Engineer: What surface of the target does the binder cover?

Analyst: A mostly helical face of a p2 response regulator binding domain-containing protein from Desulfosporosinus lacus. The binder is a nanobody, numbered sequentially along its chain. All structures and binding outcomes here are computed, not measured.

Engineer: The target sequence is MMLKQAKNMEREYCITIHFEESGEADNEKALLLLYCMMKFADIIHYYPTDLVSDKECARIIKEEGFRIQFKTRYEPYELRAFFSKKCSFDIDVGI

The starting nanobody is QVQLVESGGGLVQAGGSLKVSCAASGRTLSDYLVAWFRQAPGKEREFVSGISWSGSTLYADSVKGRFTISRDNTKNTVSLQMDSLKPEDTAVYYCAADVVVVDDDGDPVFKEYWGQGTQVTVSS

Predicted complex (target, then binder):
């Protein structure tokens, strides 16, 4: 008798993050945000992809935001709790 | 409930290699995000590298291409292989482990554990 394991109920999300003004460069904030998100999600893709302090990268983040595609088992309500309580950046989550 | 112990630090010449390891007791690390941070004298602690429960990795730009993070669930360890070391890599290296738990209000929160650190010194 083979028992099938239920597949992990993962959901895929795409969000855009707009950082508020601070003393840190936006590419450094983006790296720390990715680290924070790895606690609850698998990062699939992010843009801009070169977070080394390039003026073009910082300009793109400032003008268009930092785009992240990820998957996680958590539902949108739980994600709002993660972002609002546990990530110390002011972010606009389009979930 | 999770105890983390770093090992493998020491003195190495510039251009050399060193491997630091983080061993866990109390709980398996297989469900944890595990990361390395470092702190040099007079500086803020900074992120170095992380490995997720699924094996995905992230590196700070300053170490990308030189450092490799890996997980060995059979030994319940996470290691950081550090190649092409530079004097600016001199620091105390800390292991951290994170997992999501539910708090008293039923909300998901992070639970974070830290090791005591291991000194890495790179001489010129």
């Amino acid at each position: 008798m083979m028992l099938k394991q239920a597949k992990n109920m993962e959901r895929e999300y795409c969000i855009t993050i707009h950082f508020e003004e601070s003393g840190e460069a936006d590419n450094e904030k983006a790296l720390l945000l990715l680290y924070c998100m790895m606690k609850f999600a698998d990062i699939i893709h992010y843009y801009p992809t070169d977070l080394v302090s390039d003026k073009e990268c910082a300009r793109i983040i400032k003008e268009e935001g930092f785009r992240i595609q990820f998957k996680t088992r958590y539902e949108p309500y739980e994600l709002r709790a993660f972002f609002s309580k546990k990530c110390s950046f002011d972010i606009d989550v389009g979930i | 409930q999770v105890q983390l112990v770093e090992s493998g630090g020491g003195l190495v010449q510039a251009g050399g290699s060193l491997k630091v390891s983080c061993a866990a007791s109390g709980r398996t690390l297989s469900d944890y995000l595990v990361a390395w941070f470092r702190q040099a004298p007079g500086k803020e602690r900074e992120f170095v590298s992380g490995i997720s429960w699924s094996g995905s990795t992230l590196y700070a730009d300053s170490v990308k291409g030189r450092f490799t993070i890996s997980r060995d669930n059979t030994k319940n360890t996470v290691s950081l292989q550090m190649d092409s070391l530079k004097p600016e890599d001199t620091a105390v290296y800390y292991c951290a482990a994170d997992v999501v738990v539910v708090d008293d209000d039923g909300d998901p929160v992070f639970k974070e554990y830290w090791g005591q650190g291991t000194q890495v010194t790179v001489s010129s």

In the first trial, binder Leu33 in CDR1, against target Tyr35, Met38 and Lys39, becomes Met. In CDR3, Asp98, which hydrogen-bonds to Tyr35 and touches Lys39, becomes Tyr, and Glu112, grazing Tyr35, becomes Leu. Enhancing, neutral or detrimental?

Analyst: Strongly detrimental, by prediction, so the start remains the baseline, our best design so far. No reliable pose emerges. Tyrosine may crowd the spot where aspartate bonded.

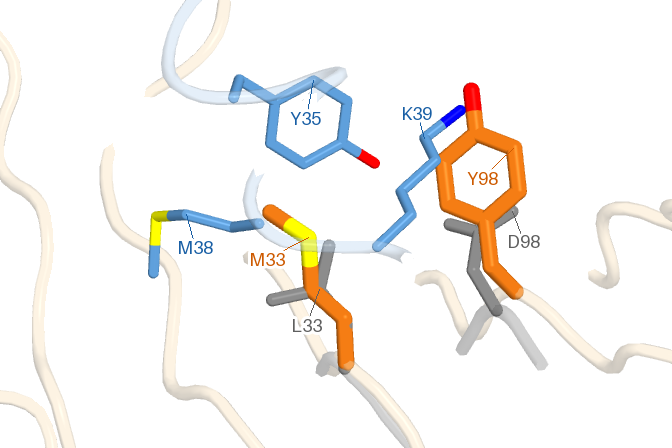
Leu33 to Met and Asp98 to Tyr, overlaid on the earlier pose by Tyr35, Met38 and Lys39, with old side chains gray, new ones orange and target residues blue. Dashes in these pictures mark polar contacts in a single prediction; some don't hold up in repeat predictions, and the text doesn't count them.

Engineer: Take Asp98 to Asn, with Val102 to Arg at a CDR3 position lacking steady contact. How does binding shift, if at all?

Analyst: Predicted binding shifts upward, and this becomes the baseline. Asn98 keeps aspartate's contacts, while Arg102 forms a salt bridge with target Glu78. That charge pair plausibly helps, though neither mutation is tested alone.

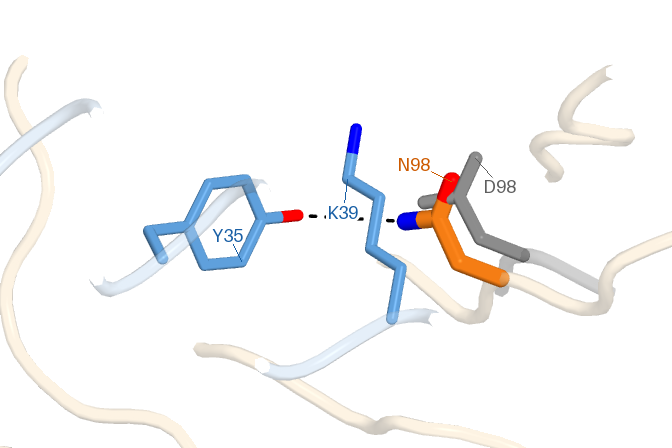
Asp98 to Asn beside target Tyr35 and Lys39.

Engineer: Any benefit from Leu33 to Ala with Ser52 to Asn? Leu33 lies against the target helix, and Ser52 in CDR2 only brushes target Met38 and Asp42.

Analyst: Yes, a predicted benefit, and both carry forward. Ala33 just skims Met38 and Lys39, but Asn52 hydrogen-bonds to target Asp42 and the Ala41 backbone. The longer amide apparently reaches partners that serine cannot.

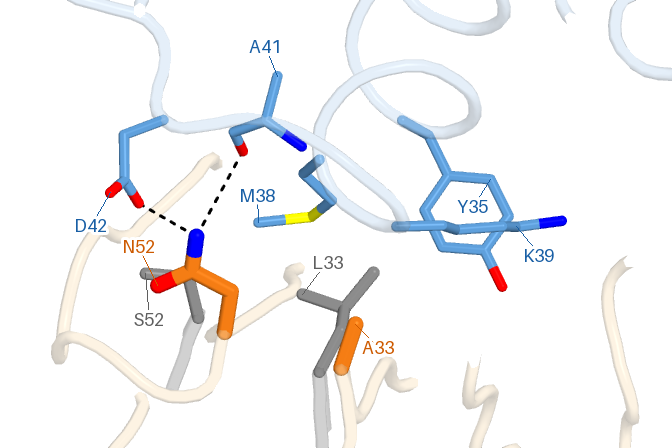
Leu33 to Ala and Ser52 to Asn near target Tyr35, Met38, Lys39, Ala41 and Asp42.

Engineer: Is the interaction reinforced by Trp53 to Ser, Ser56 to Gln and Lys111 to Leu? Trp53 rests on target Lys39 and Phe40, Ser56 hydrogen-bonds to Asp42, and Lys111 has no steady partner.

Analyst: Yes, likely reinforced, and all three join the baseline. Gln56 lies along target Asp42 and Ile43, hydrogen-bonding to the Ile43 backbone. Ser53 and Leu111 make no lasting contact, while Ala33 settles on Lys39 and Asn52 on Met38. Losing the bulky tryptophan may let the loops sit closer.

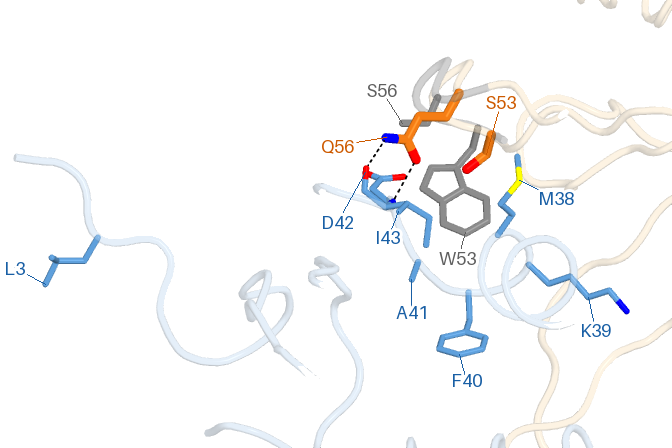
Ser56 to Gln and Trp53 to Ser along target Met38 through Ile43.

Engineer: Classify Gly50 to Leu, Leu58 to Ile and Phe110 to Arg. Gly50 grazes target Met38. Leu58 covers Leu31, Leu34, Tyr35 and Met38, and Phe110 nestles among Cys36, Lys39, Phe40, Phe82 and Lys86.

Analyst: Predicted to be severely detrimental, with no credible pose. The baseline stays. Arginine would put positive charge in a greasy pocket flanked by lysines, though the other mutations could also hurt.

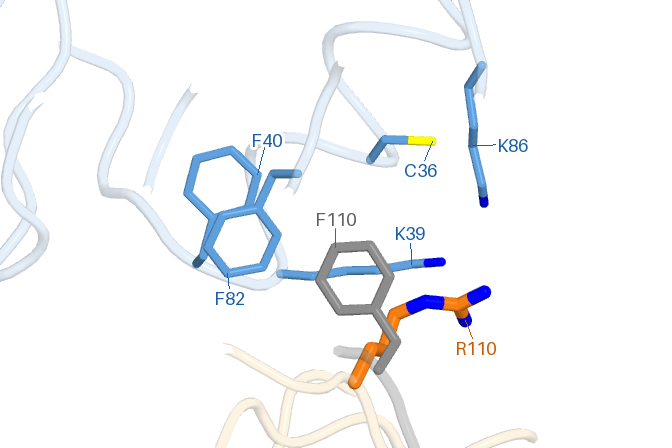
Phe110 to Arg among target Cys36, Lys39, Phe40, Phe82 and Lys86.

Engineer: How does binding shift with Gln56 to Phe, at the target's Ile43 backbone, and Leu58 to Met, on the hydrophobic patch?

Analyst: Sharply downward in the prediction, so neither stays. Met58 keeps leucine's partners, and Phe56 meets target Met38, Ile43 and Tyr46. But the backbone hydrogen bond goes, and binder Phe47 leaves target Leu31. New hydrophobic contact seemingly fails to compensate.

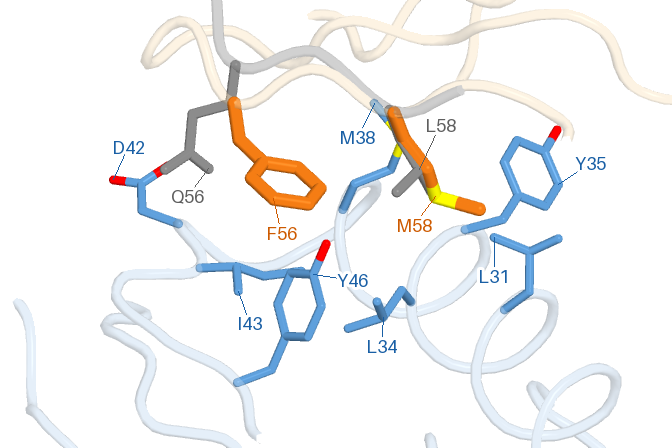
Leu58 to Met and Gln56 to Phe near target Leu31, Leu34, Tyr35, Met38, Ile43 and Tyr46.

Engineer: Any benefit from Ala33 to Gly, Leu58 to Ala and Phe110 to Tyr? They now touch target Lys39, the hydrophobic patch and the pocket, respectively.

Analyst: None. The set is a major predicted liability, without a dependable pose, and is dropped. Shrinking positions 33 and 58 probably leaves gaps, and tyrosine brings a hydroxyl into the pocket.

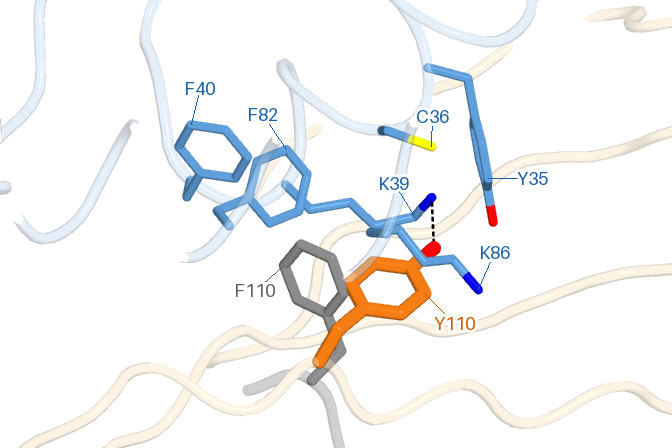
Phe110 to Tyr near target Cys36, Lys39, Phe40, Phe82 and Lys86.

Engineer: Would Asn52 to Arg, Thr57 to Met and Phe110 to Trp reinforce the interaction? Asn52 bonds to target Ala41 and Asp42, Thr57 brushes Met38, and Phe110 fills the pocket.

Analyst: No, likely badly undermined, so the baseline holds. There is no trustworthy pose to inspect. Arginine could pair with Asp42 in principle, but may be too long here.

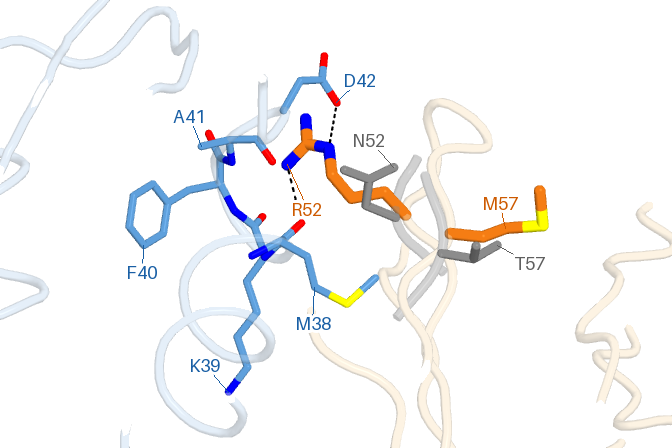
Asn52 to Arg and Thr57 to Met beside target Met38 through Asp42.

Engineer: Classify Phe110 to Trp with just Thr57 to Val, from the same starting contacts.

Analyst: Highly detrimental, as modelled, and not kept. Trp110 touches only target Lys39 and Lys86, losing Cys36, Phe40 and Phe82. Val57 has no steady contact, binder Val100 leaves Phe40, and Arg102 gains Tyr74. The larger ring probably cannot enter the pocket.

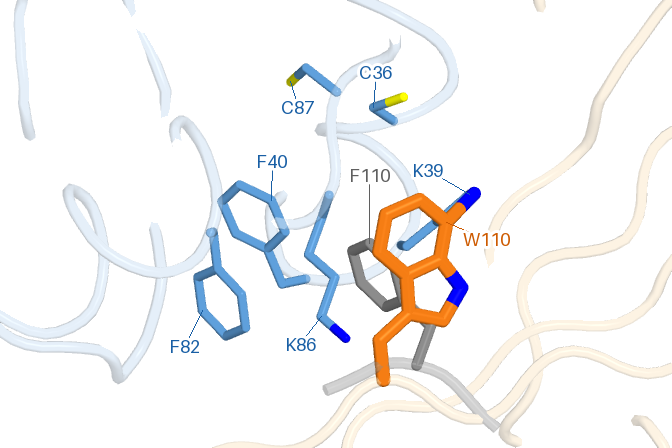
Phe110 to Trp near target Cys36, Lys39, Phe40, Phe82 and Lys86.

Engineer: What shift comes with Asn98 to Met and Asp107 to Thr? Asn98 hydrogen-bonds to target Tyr35, and Asp107 forms a salt bridge with Lys85.

Analyst: A steep predicted fall, leaving the baseline unchanged. The pose is uncertain, but methionine is a poor hydrogen-bonder and threonine has no charge, so both polar links are presumably lost.

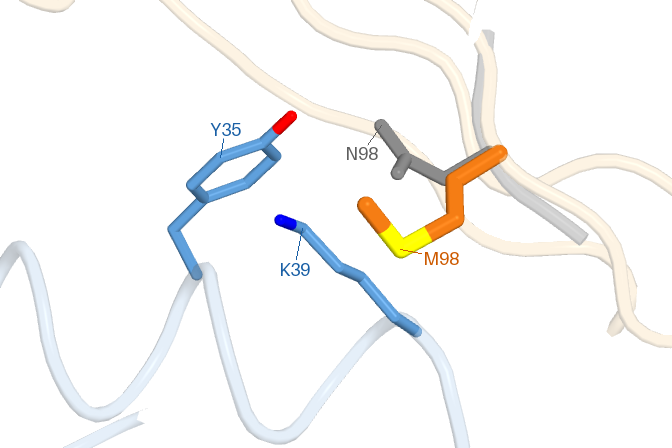
Asn98 to Met, overlaid on the earlier pose by target Tyr35 and Lys39.

Engineer: Any benefit from Gln56 to Ile, at target Asp42 and Ile43, with Phe110 to Tyr in the pocket?

Analyst: None, a large predicted liability, so both are discarded. Ile56 touches only Asp42. Tyr110 hydrogen-bonds to Lys39 and touches Lys86, but loses Cys36, Phe40 and Phe82. Binder Ala33 also leaves Lys39, and Val100 leaves Tyr74. The hydroxyl may draw the ring out of the pocket.

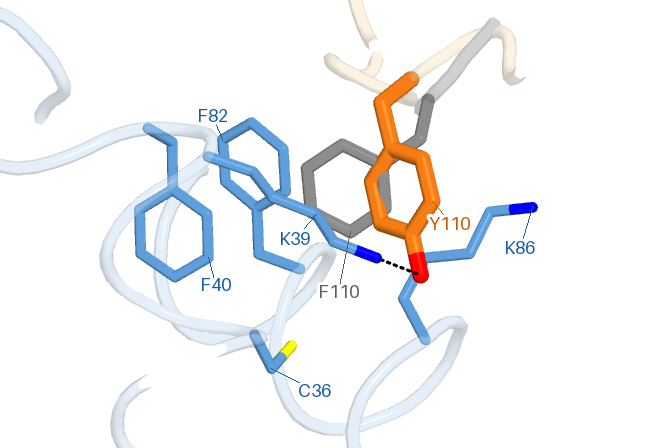
Phe110 to Tyr beside target Cys36, Lys39, Phe40, Phe82 and Lys86.

Engineer: Is the interaction reinforced by Asn52 to Ser, Val100 to Ile and Arg102 to Val? Asn52 holds target Ala41 and Asp42, Val100 touches Phe40, Tyr74 and Phe82, and Arg102 pairs with Glu78.

Analyst: No, likely much weakened, with no convincing pose, and we keep the baseline. Two mutations restore starting residues, probably forfeiting hydrogen bonds and the salt bridge. Isoleucine's share is unknown.

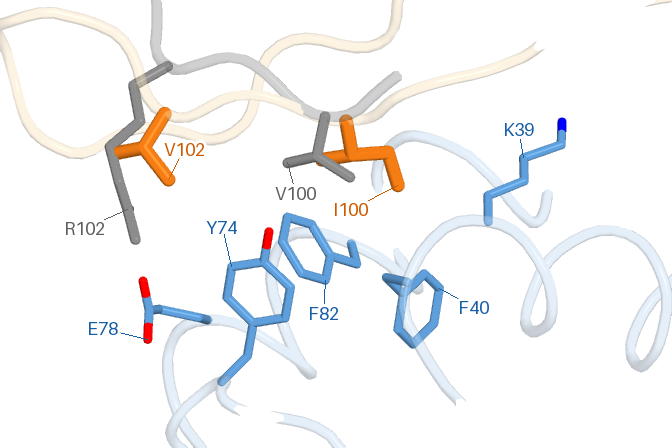
Val100 to Ile and Arg102 to Val near target Phe40, Tyr74, Glu78 and Phe82.

Engineer: Classify Leu58 to Glu on the patch, Phe110 to Tyr in the pocket, and Pro108 to Asn. Pro108 rests on target Glu78, Ala81 and Phe82.

Analyst: Predicted to be very detrimental, and set aside. No pose is reliable. Glutamate would bury charge against hydrophobic residues, and losing proline may loosen CDR3.

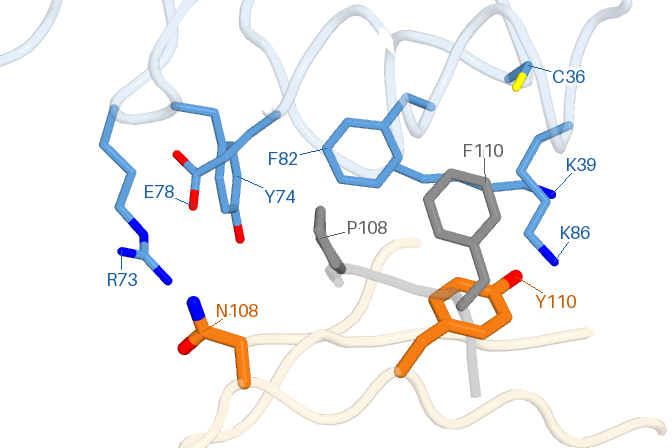
Phe110 to Tyr and Pro108 to Asn, overlaid on the earlier pose near target Cys36, Lys39, Glu78, Phe82 and Lys86.

Engineer: How does binding shift with Ala33 to Asn, Asn98 to Ile and Val109 to Ile? The first two touch target Lys39, Asn98 also bonds to Tyr35, and Val109 has no steady partner.

Analyst: Far downward, by prediction, so the baseline stands. Asn33 adds a hydrogen bond to the Met38 backbone, and Ile109 gains nothing. Ile98 keeps Lys39 but loses the Tyr35 bond, which may be the costlier change.

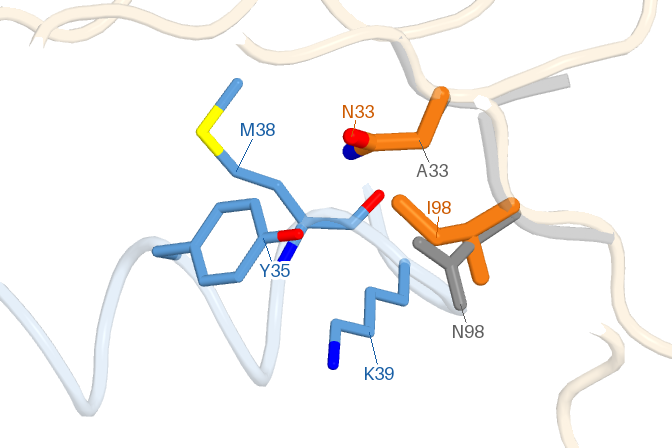
Ala33 to Asn and Asn98 to Ile beside target Tyr35, Met38 and Lys39.

Engineer: Any benefit from Ala35 to Trp, where binder alanine meets target Tyr35, with Gln56 to Tyr at Asp42 and Ile43?

Analyst: None. They are a heavy predicted liability and are not retained. Without a firm pose, I can only infer that tryptophan crowds Tyr35 and tyrosine cannot reproduce glutamine's backbone bond.

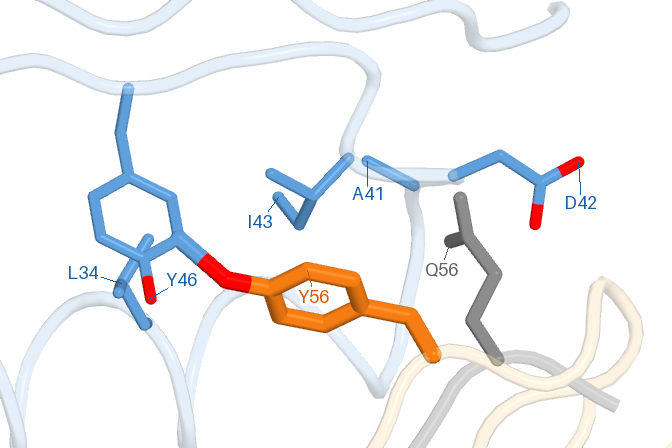
Gln56 to Tyr near target Leu34, Ala41, Asp42, Ile43 and Tyr46.

Engineer: Would Asn52 to Arg at target Asp42, Leu58 to Arg on the patch and Phe110 to Leu in the pocket reinforce the interaction?

Analyst: No, likely greatly undermined, with no believable pose, so they are dropped. Charge probably suits the patch poorly, and leucine may underfill the pocket.

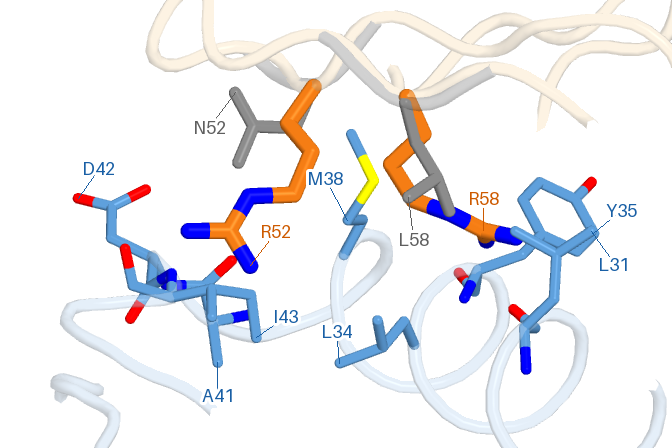
Leu58 to Arg and Asn52 to Arg, overlaid on the earlier pose near target Leu31, Leu34, Tyr35, Met38 and Asp42.

Engineer: Which design is best overall?

Analyst: The fourth trial's, carrying Ala33, Asn52, Ser53, Gln56, Asn98, Arg102 and Leu111. It is predicted to bind far better than the start, with moderate confidence in the interface.

Its sequence is QVQLVESGGGLVQAGGSLKVSCAASGRTLSDYAVAWFRQAPGKEREFVSGINSSGQTLYADSVKGRFTISRDNTKNTVSLQMDSLKPEDTAVYYCAANVVVRDDDGDPVFLEYWGQGTQVTVSS

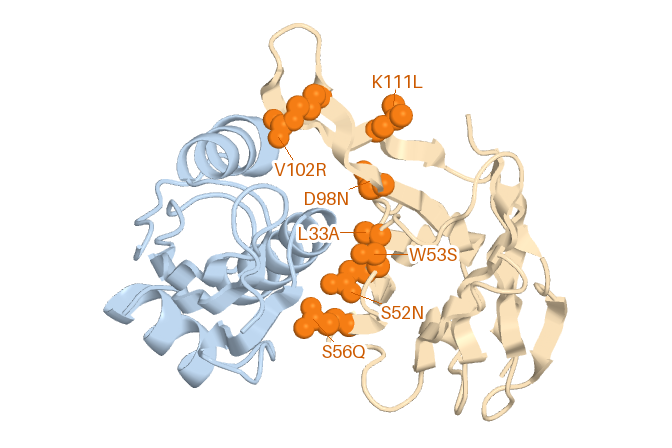
The whole final complex, target pale blue and binder pale orange, with side chains changed from the start as orange spheres.

Engineer: What does this target want from a binder?

Analyst: The predictions favor two hydrophobic anchors: Phe110 in the pocket by target Cys36, Phe40 and Phe82, supported by Val100 and Pro108, and Leu58 on the Leu31, Leu34, Tyr35 and Met38 patch. Around them, they favor hydrogen-bonding side chains: Asn52 and Ser54 at target Asp42, Gln56 at the Ile43 backbone, and Asn98 at Tyr35. Arg102 and Asp107 complement target Glu78 and Lys85, while binder positions 33 and 35 stay small.

Since mutations always come in groups, individual roles remain inferences. With that caveat, the predictions disfavor charging or resizing the anchors, adding bulk against Tyr35, and trading the amides' hydrogen bonds for hydrophobic contact.